The target was Tim50, a subunit of the mitochondrial inner membrane import translocase of Dictyostelium discoideum.

Target sequence: PGGKKYTLVIDIDALTEITKTSKYPTLYKRAGLDFFLDHLRKDYEIYLYFNGNIPQNKYEQLQFKIDTNGKYFTGLLYPETGIKERNQFSKKIEMLDRDPSKVIFIDAASPYDHPNVINIGKFKSNSKDKLLIELLPVLESF

Starting antibody Fv, with heavy (H:) and light (L:) chains each numbered sequentially: VH: EVQLVESGGGLVQPGGSLRLSCAASGFTFSSYSMNWVRQAPGKGLEWVSYISSSGSYIYYADSVKGRFTISRDNAKNSLSLQMNSLRDEDTAVYYCARETVDYDSYGMDVWGQGTTVTVSS VL: DIQMTQSPSSVSASVGDRVTITCRASQGISSWLAWYQQKPGKAPKFLIYAASSLQSGVPSRFSGSGSGTDFTLTISSLQPEDFATYYCQQANRFPYTFGGGTKVEIK

All structures and binding effects here were model predictions, and experiments might show something different.

The first mutant was H:D102E + H:Y103F + L:R93S, which lengthened an acid and removed a ring hydroxyl in CDR-H3, and took a positive charge out of CDR-L3. The starting antibody had no reliable placement on the target, so the old residues had no identifiable partners. The modelled interaction stayed just as poor. The mutant found no settled position either, and the starting design remained the current lead.

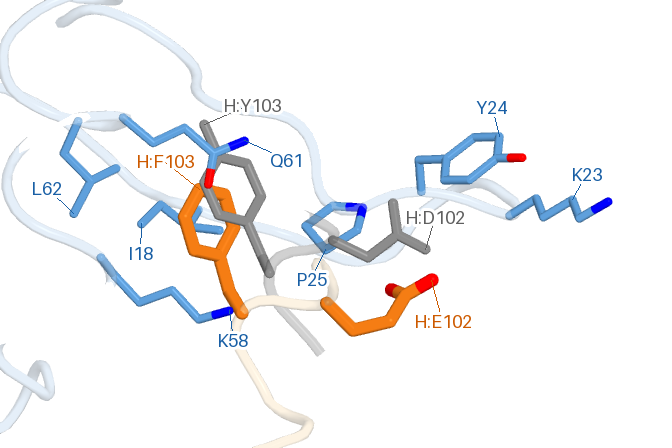
H:Y103F + H:D102E near target K23, P25, K58 and L62, with old side chains gray, new ones orange and target residues blue. Dashes in these pictures mark polar contacts in a single prediction; a bond that most other predictions lack is treated as absent in the text.

The next mutant, H:D102E + L:S30Y + L:R93S, repeated two of those replacements and put a tyrosine in CDR-L1, where the serine likewise had no defined partner. Predicted affinity was no higher. The new ring, at least in this company, did not give the antibody a convincing place to sit.

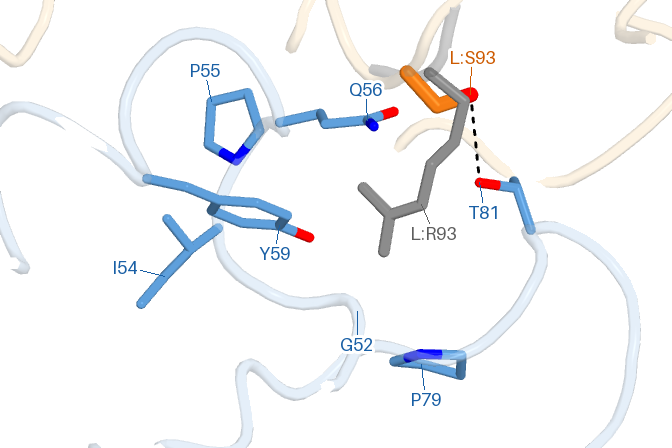
L:R93S, with target residues including I54, P55, Q56 and Y59.

Then came H:S33N + H:D102E + L:R93S, joining the same pair to an amide in CDR-H1, again with no old contacts to go by. It left the modelled interaction as poor as before. The placement was still too uncertain to interpret, and none of these replacements was kept.

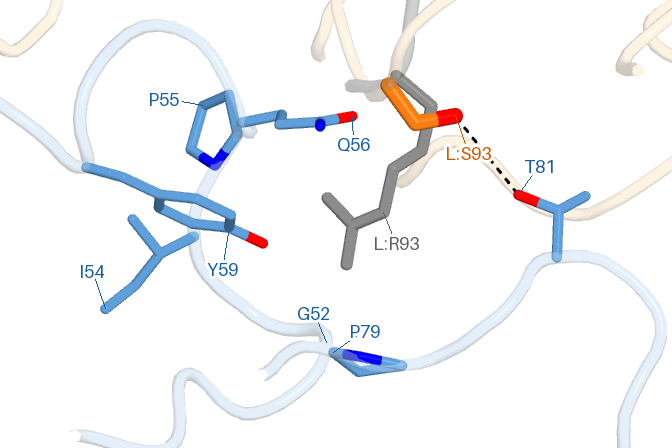
L:R93S in the third mutant, beside target I54, Q56, Y59 and T81.

The mutant H:V101I + H:Y103W + L:S30Y enlarged two CDR-H3 side chains and the CDR-L1 serine, none of which had a dependable contact. The modelled interaction became far stronger, and this mutant became the current lead.

There was now an interface to describe. H:W103 lay against target I18, K20, P25, K58 and L62, and its backbone hydrogen-bonded to that of target K23. L:Y30 rested on target G52 and N53, while H:I101 only grazed target Y24, K58 and Q61. A broad indole suits a surface built from aliphatic residues, proline and the hydrocarbon stems of lysines, so the tryptophan plausibly supplied an anchor. The three replacements arrived together, however, and none could be credited alone.

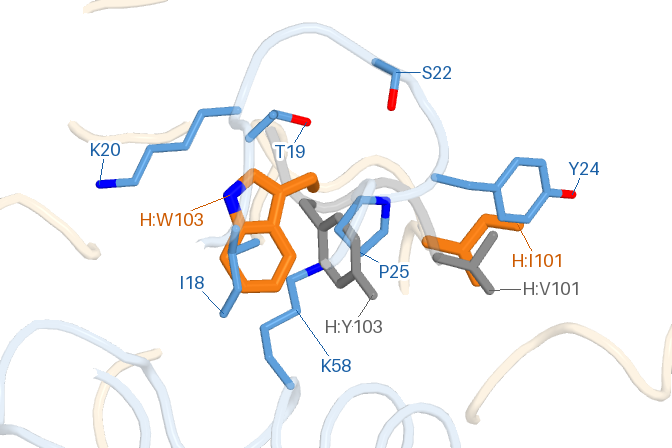
H:Y103W + H:V101I, with target I18, K20, Y24, P25 and K58.

In CDR-H2, H:S52Y + H:Y57Q added a ring at one position and removed one at another. The serine had hydrogen-bonded to target E60, and the tyrosine had leaned on target E60 and L76 while bonding to Q63. Predicted affinity hardly moved, so the current lead stood.

H:Y52 lay against target E60 and bonded to the backbone of Q61, whereas H:Q57 only brushed E60. A hydrogen bond to that glutamate passed from H:S54 to H:S56, and the backbone bond of H:W103 shifted from target K23 to S22. Gains and losses apparently cancelled.

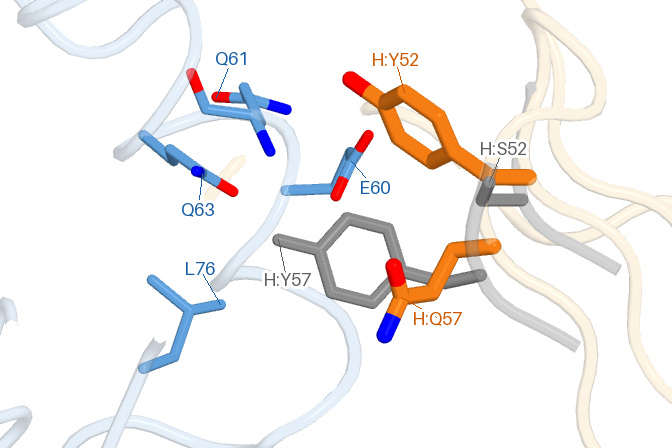
H:Y57Q + H:S52Y, with target E60, Q61, Q63 and L76.

H:S53R + L:Y30S changed a CDR-H2 serine that scarcely reached target E60, along with the tyrosine covering target G52 and N53. The modelled interaction was about as strong as before, and neither replacement was adopted. H:R53 bonded to target E60 through its backbone, without the salt bridge that opposite charges might suggest, and L:S30 made no lasting contact. Either the light-chain ring mattered little, or changes around CDR-H2 made up for it.

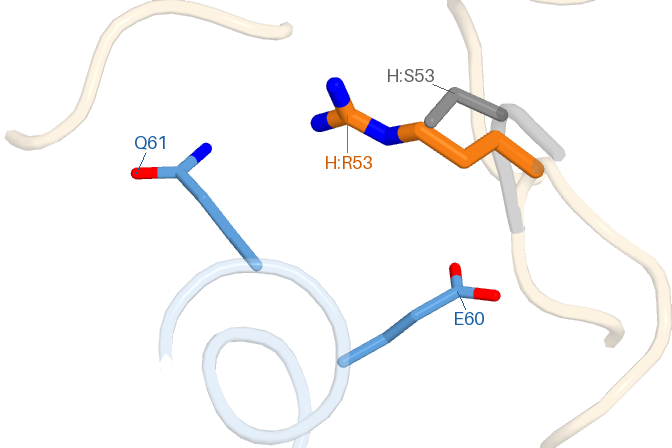
H:S53R beside target E60 and Q61.

The mutant H:S33N + H:S53Y revisited that same serine at the edge of target E60, together with a CDR-H1 serine that had no regular partner. Predicted affinity was higher, and both replacements entered the current lead. H:N33 hydrogen-bonded to the backbone of target N57, and H:Y53 settled against E60. The longer side chains probably reached a helix that the serines had largely missed, although their separate contributions were unknown.

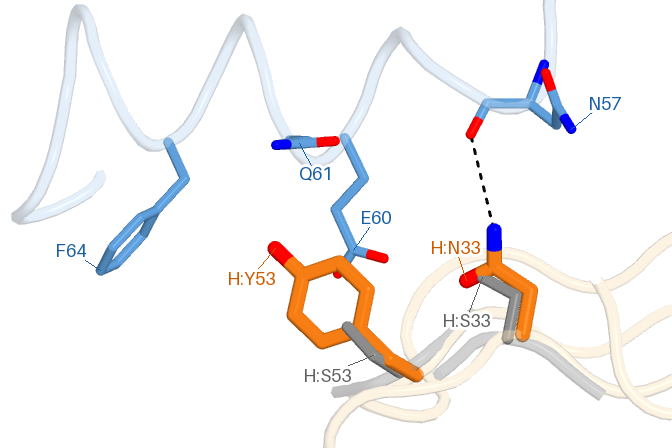
H:S53Y + H:S33N, with target N57, E60, Q61 and F64.

Back in CDR-H3, H:Y106W enlarged a ring that had rested on target P55 and K58. This made little difference to the modelled interaction, and the tyrosine stayed. The tryptophan touched and hydrogen-bonded to target N57 instead, while H:I101 made fuller contact with target K23 and Y24. The larger ring seemed to exchange one set of contacts for another of similar worth.

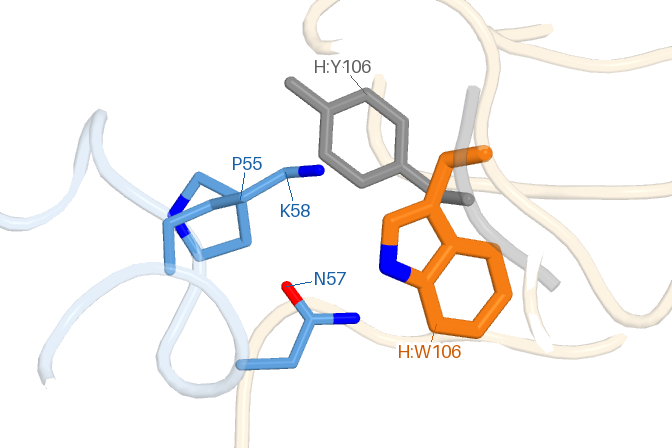
H:Y106W, with target P55, N57 and K58.

L:A91Y replaced a small CDR-L3 residue that had only skimmed target P55 and N57. Predicted affinity remained about level, leaving the current lead in place. The tyrosine pressed against target P55, and H:D104 formed a salt bridge with target K20. Meanwhile H:E99 lost its bond to target N57, and H:Y106 came away from target P55 and K58. The added bulk may have displaced about as much as it contributed.

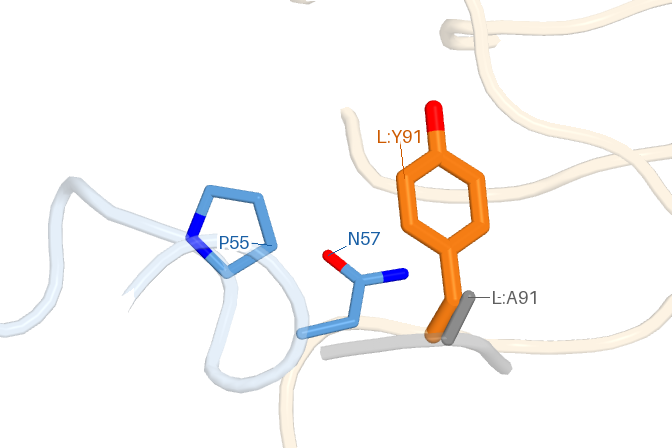
L:A91Y beside target P55 and N57.

At the base of the same loop, L:Q89L put a hydrophobic side chain in place of a glutamine with no persistent target contact. The modelled interaction was essentially unchanged, and the replacement was dropped. The leucine did not engage the target either. H:E99 and H:Y106 lost the same contacts as in the previous mutant, perhaps offset as H:D104 met target K23 and the backbone of L:A91 bonded to target N57.

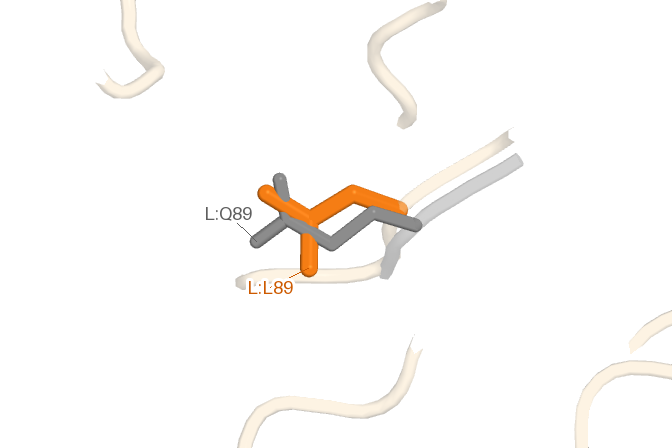
L:Q89L, with no target residue near enough to be drawn.

Further along CDR-L3, L:N92L changed an asparagine whose backbone had hydrogen-bonded to the backbone of target Q56. The modelled interaction got stronger, making this mutant the current lead. Leucine kept that bond and added no new contact, while H:Y106 lost its hold on target P55 and K58. The contacts therefore did not explain the gain, though an effect on loop shape was conceivable.

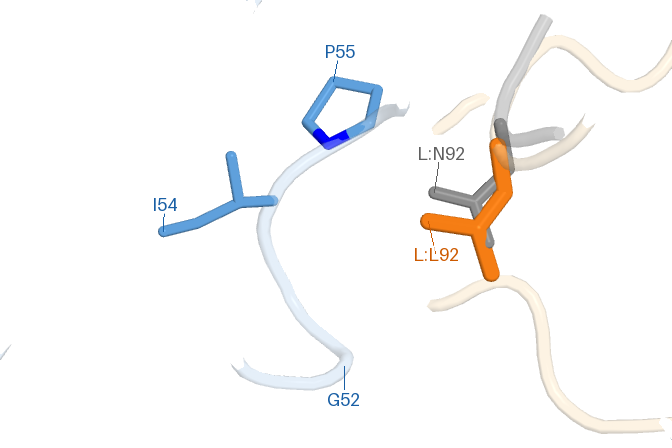
L:N92L, with target G52, I54 and P55.

H:I58T + L:Y30R + L:L92N altered a CDR-H2 isoleucine with no stable target contact, the tyrosine on target G52 and N53, and the leucine whose backbone held target Q56. Predicted affinity was lower, and the current lead was retained.

L:R30 hydrogen-bonded to target N53 and the backbone of G52, L:N92 kept the backbone bond, and H:T58 remained unengaged. H:Y106 regained its contacts, but L:W32 and L:R93 lost bonds to the target backbone at N53 and I54, respectively. Undoing the favorable leucine probably accounted for some of the decline, and the disturbed bonds may have added to it.

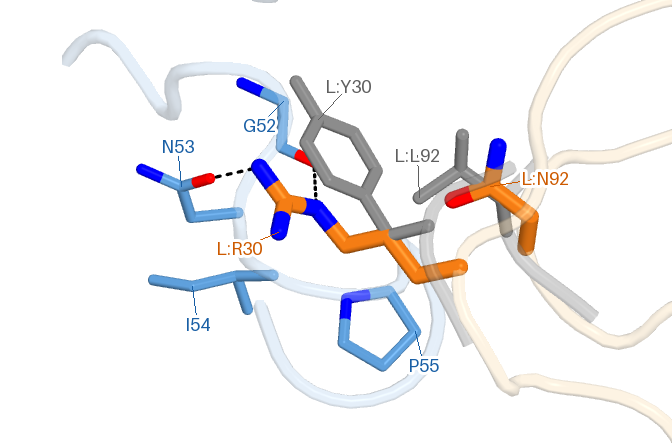
L:Y30R + L:L92N, with target G52, N53, I54 and P55.

The single replacement L:Y30N exchanged the ring lying on target G52 and N53 for a small amide. The modelled interaction weakened slightly, so the tyrosine was kept. Like arginine, asparagine bonded to target N53 and the backbone of G52, and again L:W32 lost its bond to the N53 backbone. New polar contacts here seemed to come at a neighbor's expense. Any advantage of the ring was probably modest, since serine had been tolerated alongside H:S53R.

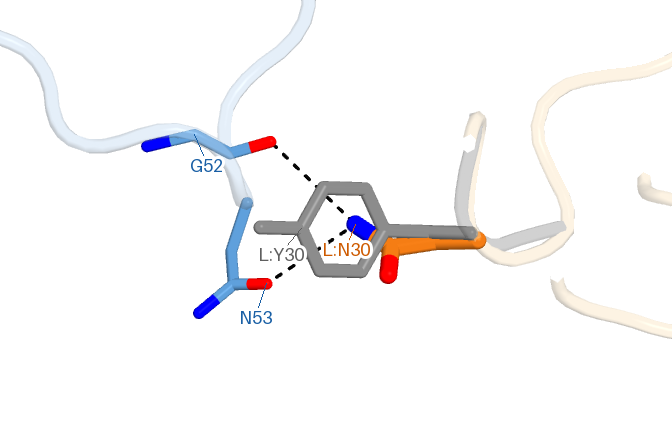
L:Y30N beside target G52 and N53.

L:F94Y added a hydroxyl to a CDR-L3 phenylalanine that had nestled against target Q56 and N57, with its backbone bonded to Q56. Predicted affinity was far lower, and the current lead did not change.

The tyrosine kept those contacts, but the heavy chain's shifted. H:Y57 lost its bond to target Q63, H:Y59 lost its bond to target Q56, and H:D102 no longer lay against target K23. Other contacts appeared, including a restored bond from H:N33 to the backbone of target N57. The hydroxyl may have been crowded or buried without a partner, although the contacts alone did not account for so large a drop.

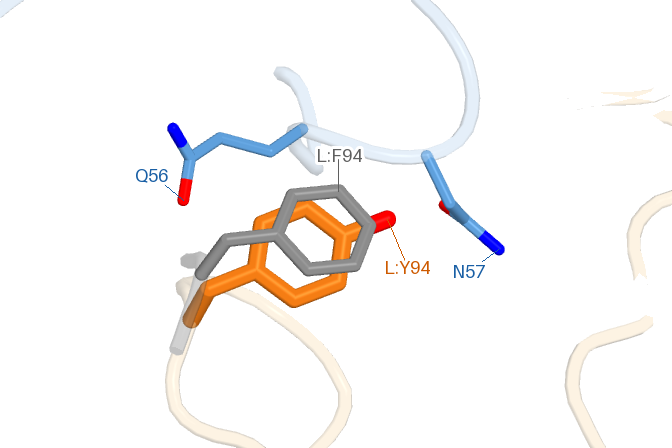
L:F94Y beside target Q56 and N57.

The best design overall was thus H:S33N + H:S53Y + H:V101I + H:Y103W + L:S30Y + L:N92L. Its predicted affinity was far higher than that of the starting antibody, and its interface was modelled with moderate confidence.

Final sequence: VH: EVQLVESGGGLVQPGGSLRLSCAASGFTFSSYNMNWVRQAPGKGLEWVSYISYSGSYIYYADSVKGRFTISRDNAKNSLSLQMNSLRDEDTAVYYCARETIDWDSYGMDVWGQGTTVTVSS VL: DIQMTQSPSSVSASVGDRVTITCRASQGIYSWLAWYQQKPGKAPKFLIYAASSLQSGVPSRFSGSGSGTDFTLTISSLQPEDFATYYCQQALRFPYTFGGGTKVEIK

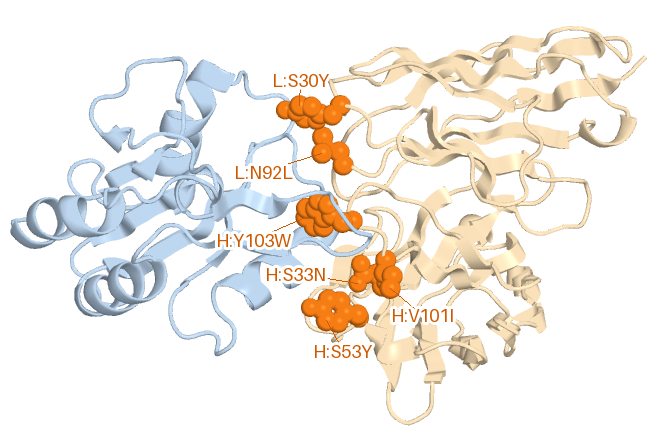
The whole final complex, with the target pale blue, the binder pale orange and side chains that differ from the start as orange spheres.

What the predictions favored against Tim50 was a large aromatic at H:103, covering the patch of target I18, K20, P25, K58 and L62, with the acid H:D102 beside it pairing with target K23. Around target E60, they favored a mix of small hydrogen-bond donors, H:S52 and H:S54, and rings, H:Y53 and H:Y57, though another arrangement did about as well. Target N57 was held by hydrogen bonds from H:E99 and L:Y96. Along target G52 to N57, the preferred light chain offered aromatics at L:30, L:32 and L:94, an arginine at L:93 bonding to target I54 and Y59, and leucine over asparagine at L:92.

Extra bulk at H:106 or L:91 and a leucine at L:89 brought no predicted benefit. The predictions leaned mildly against trading the L:30 ring for new hydrogen bonds, and strongly against adding a hydroxyl to the phenylalanine at L:94.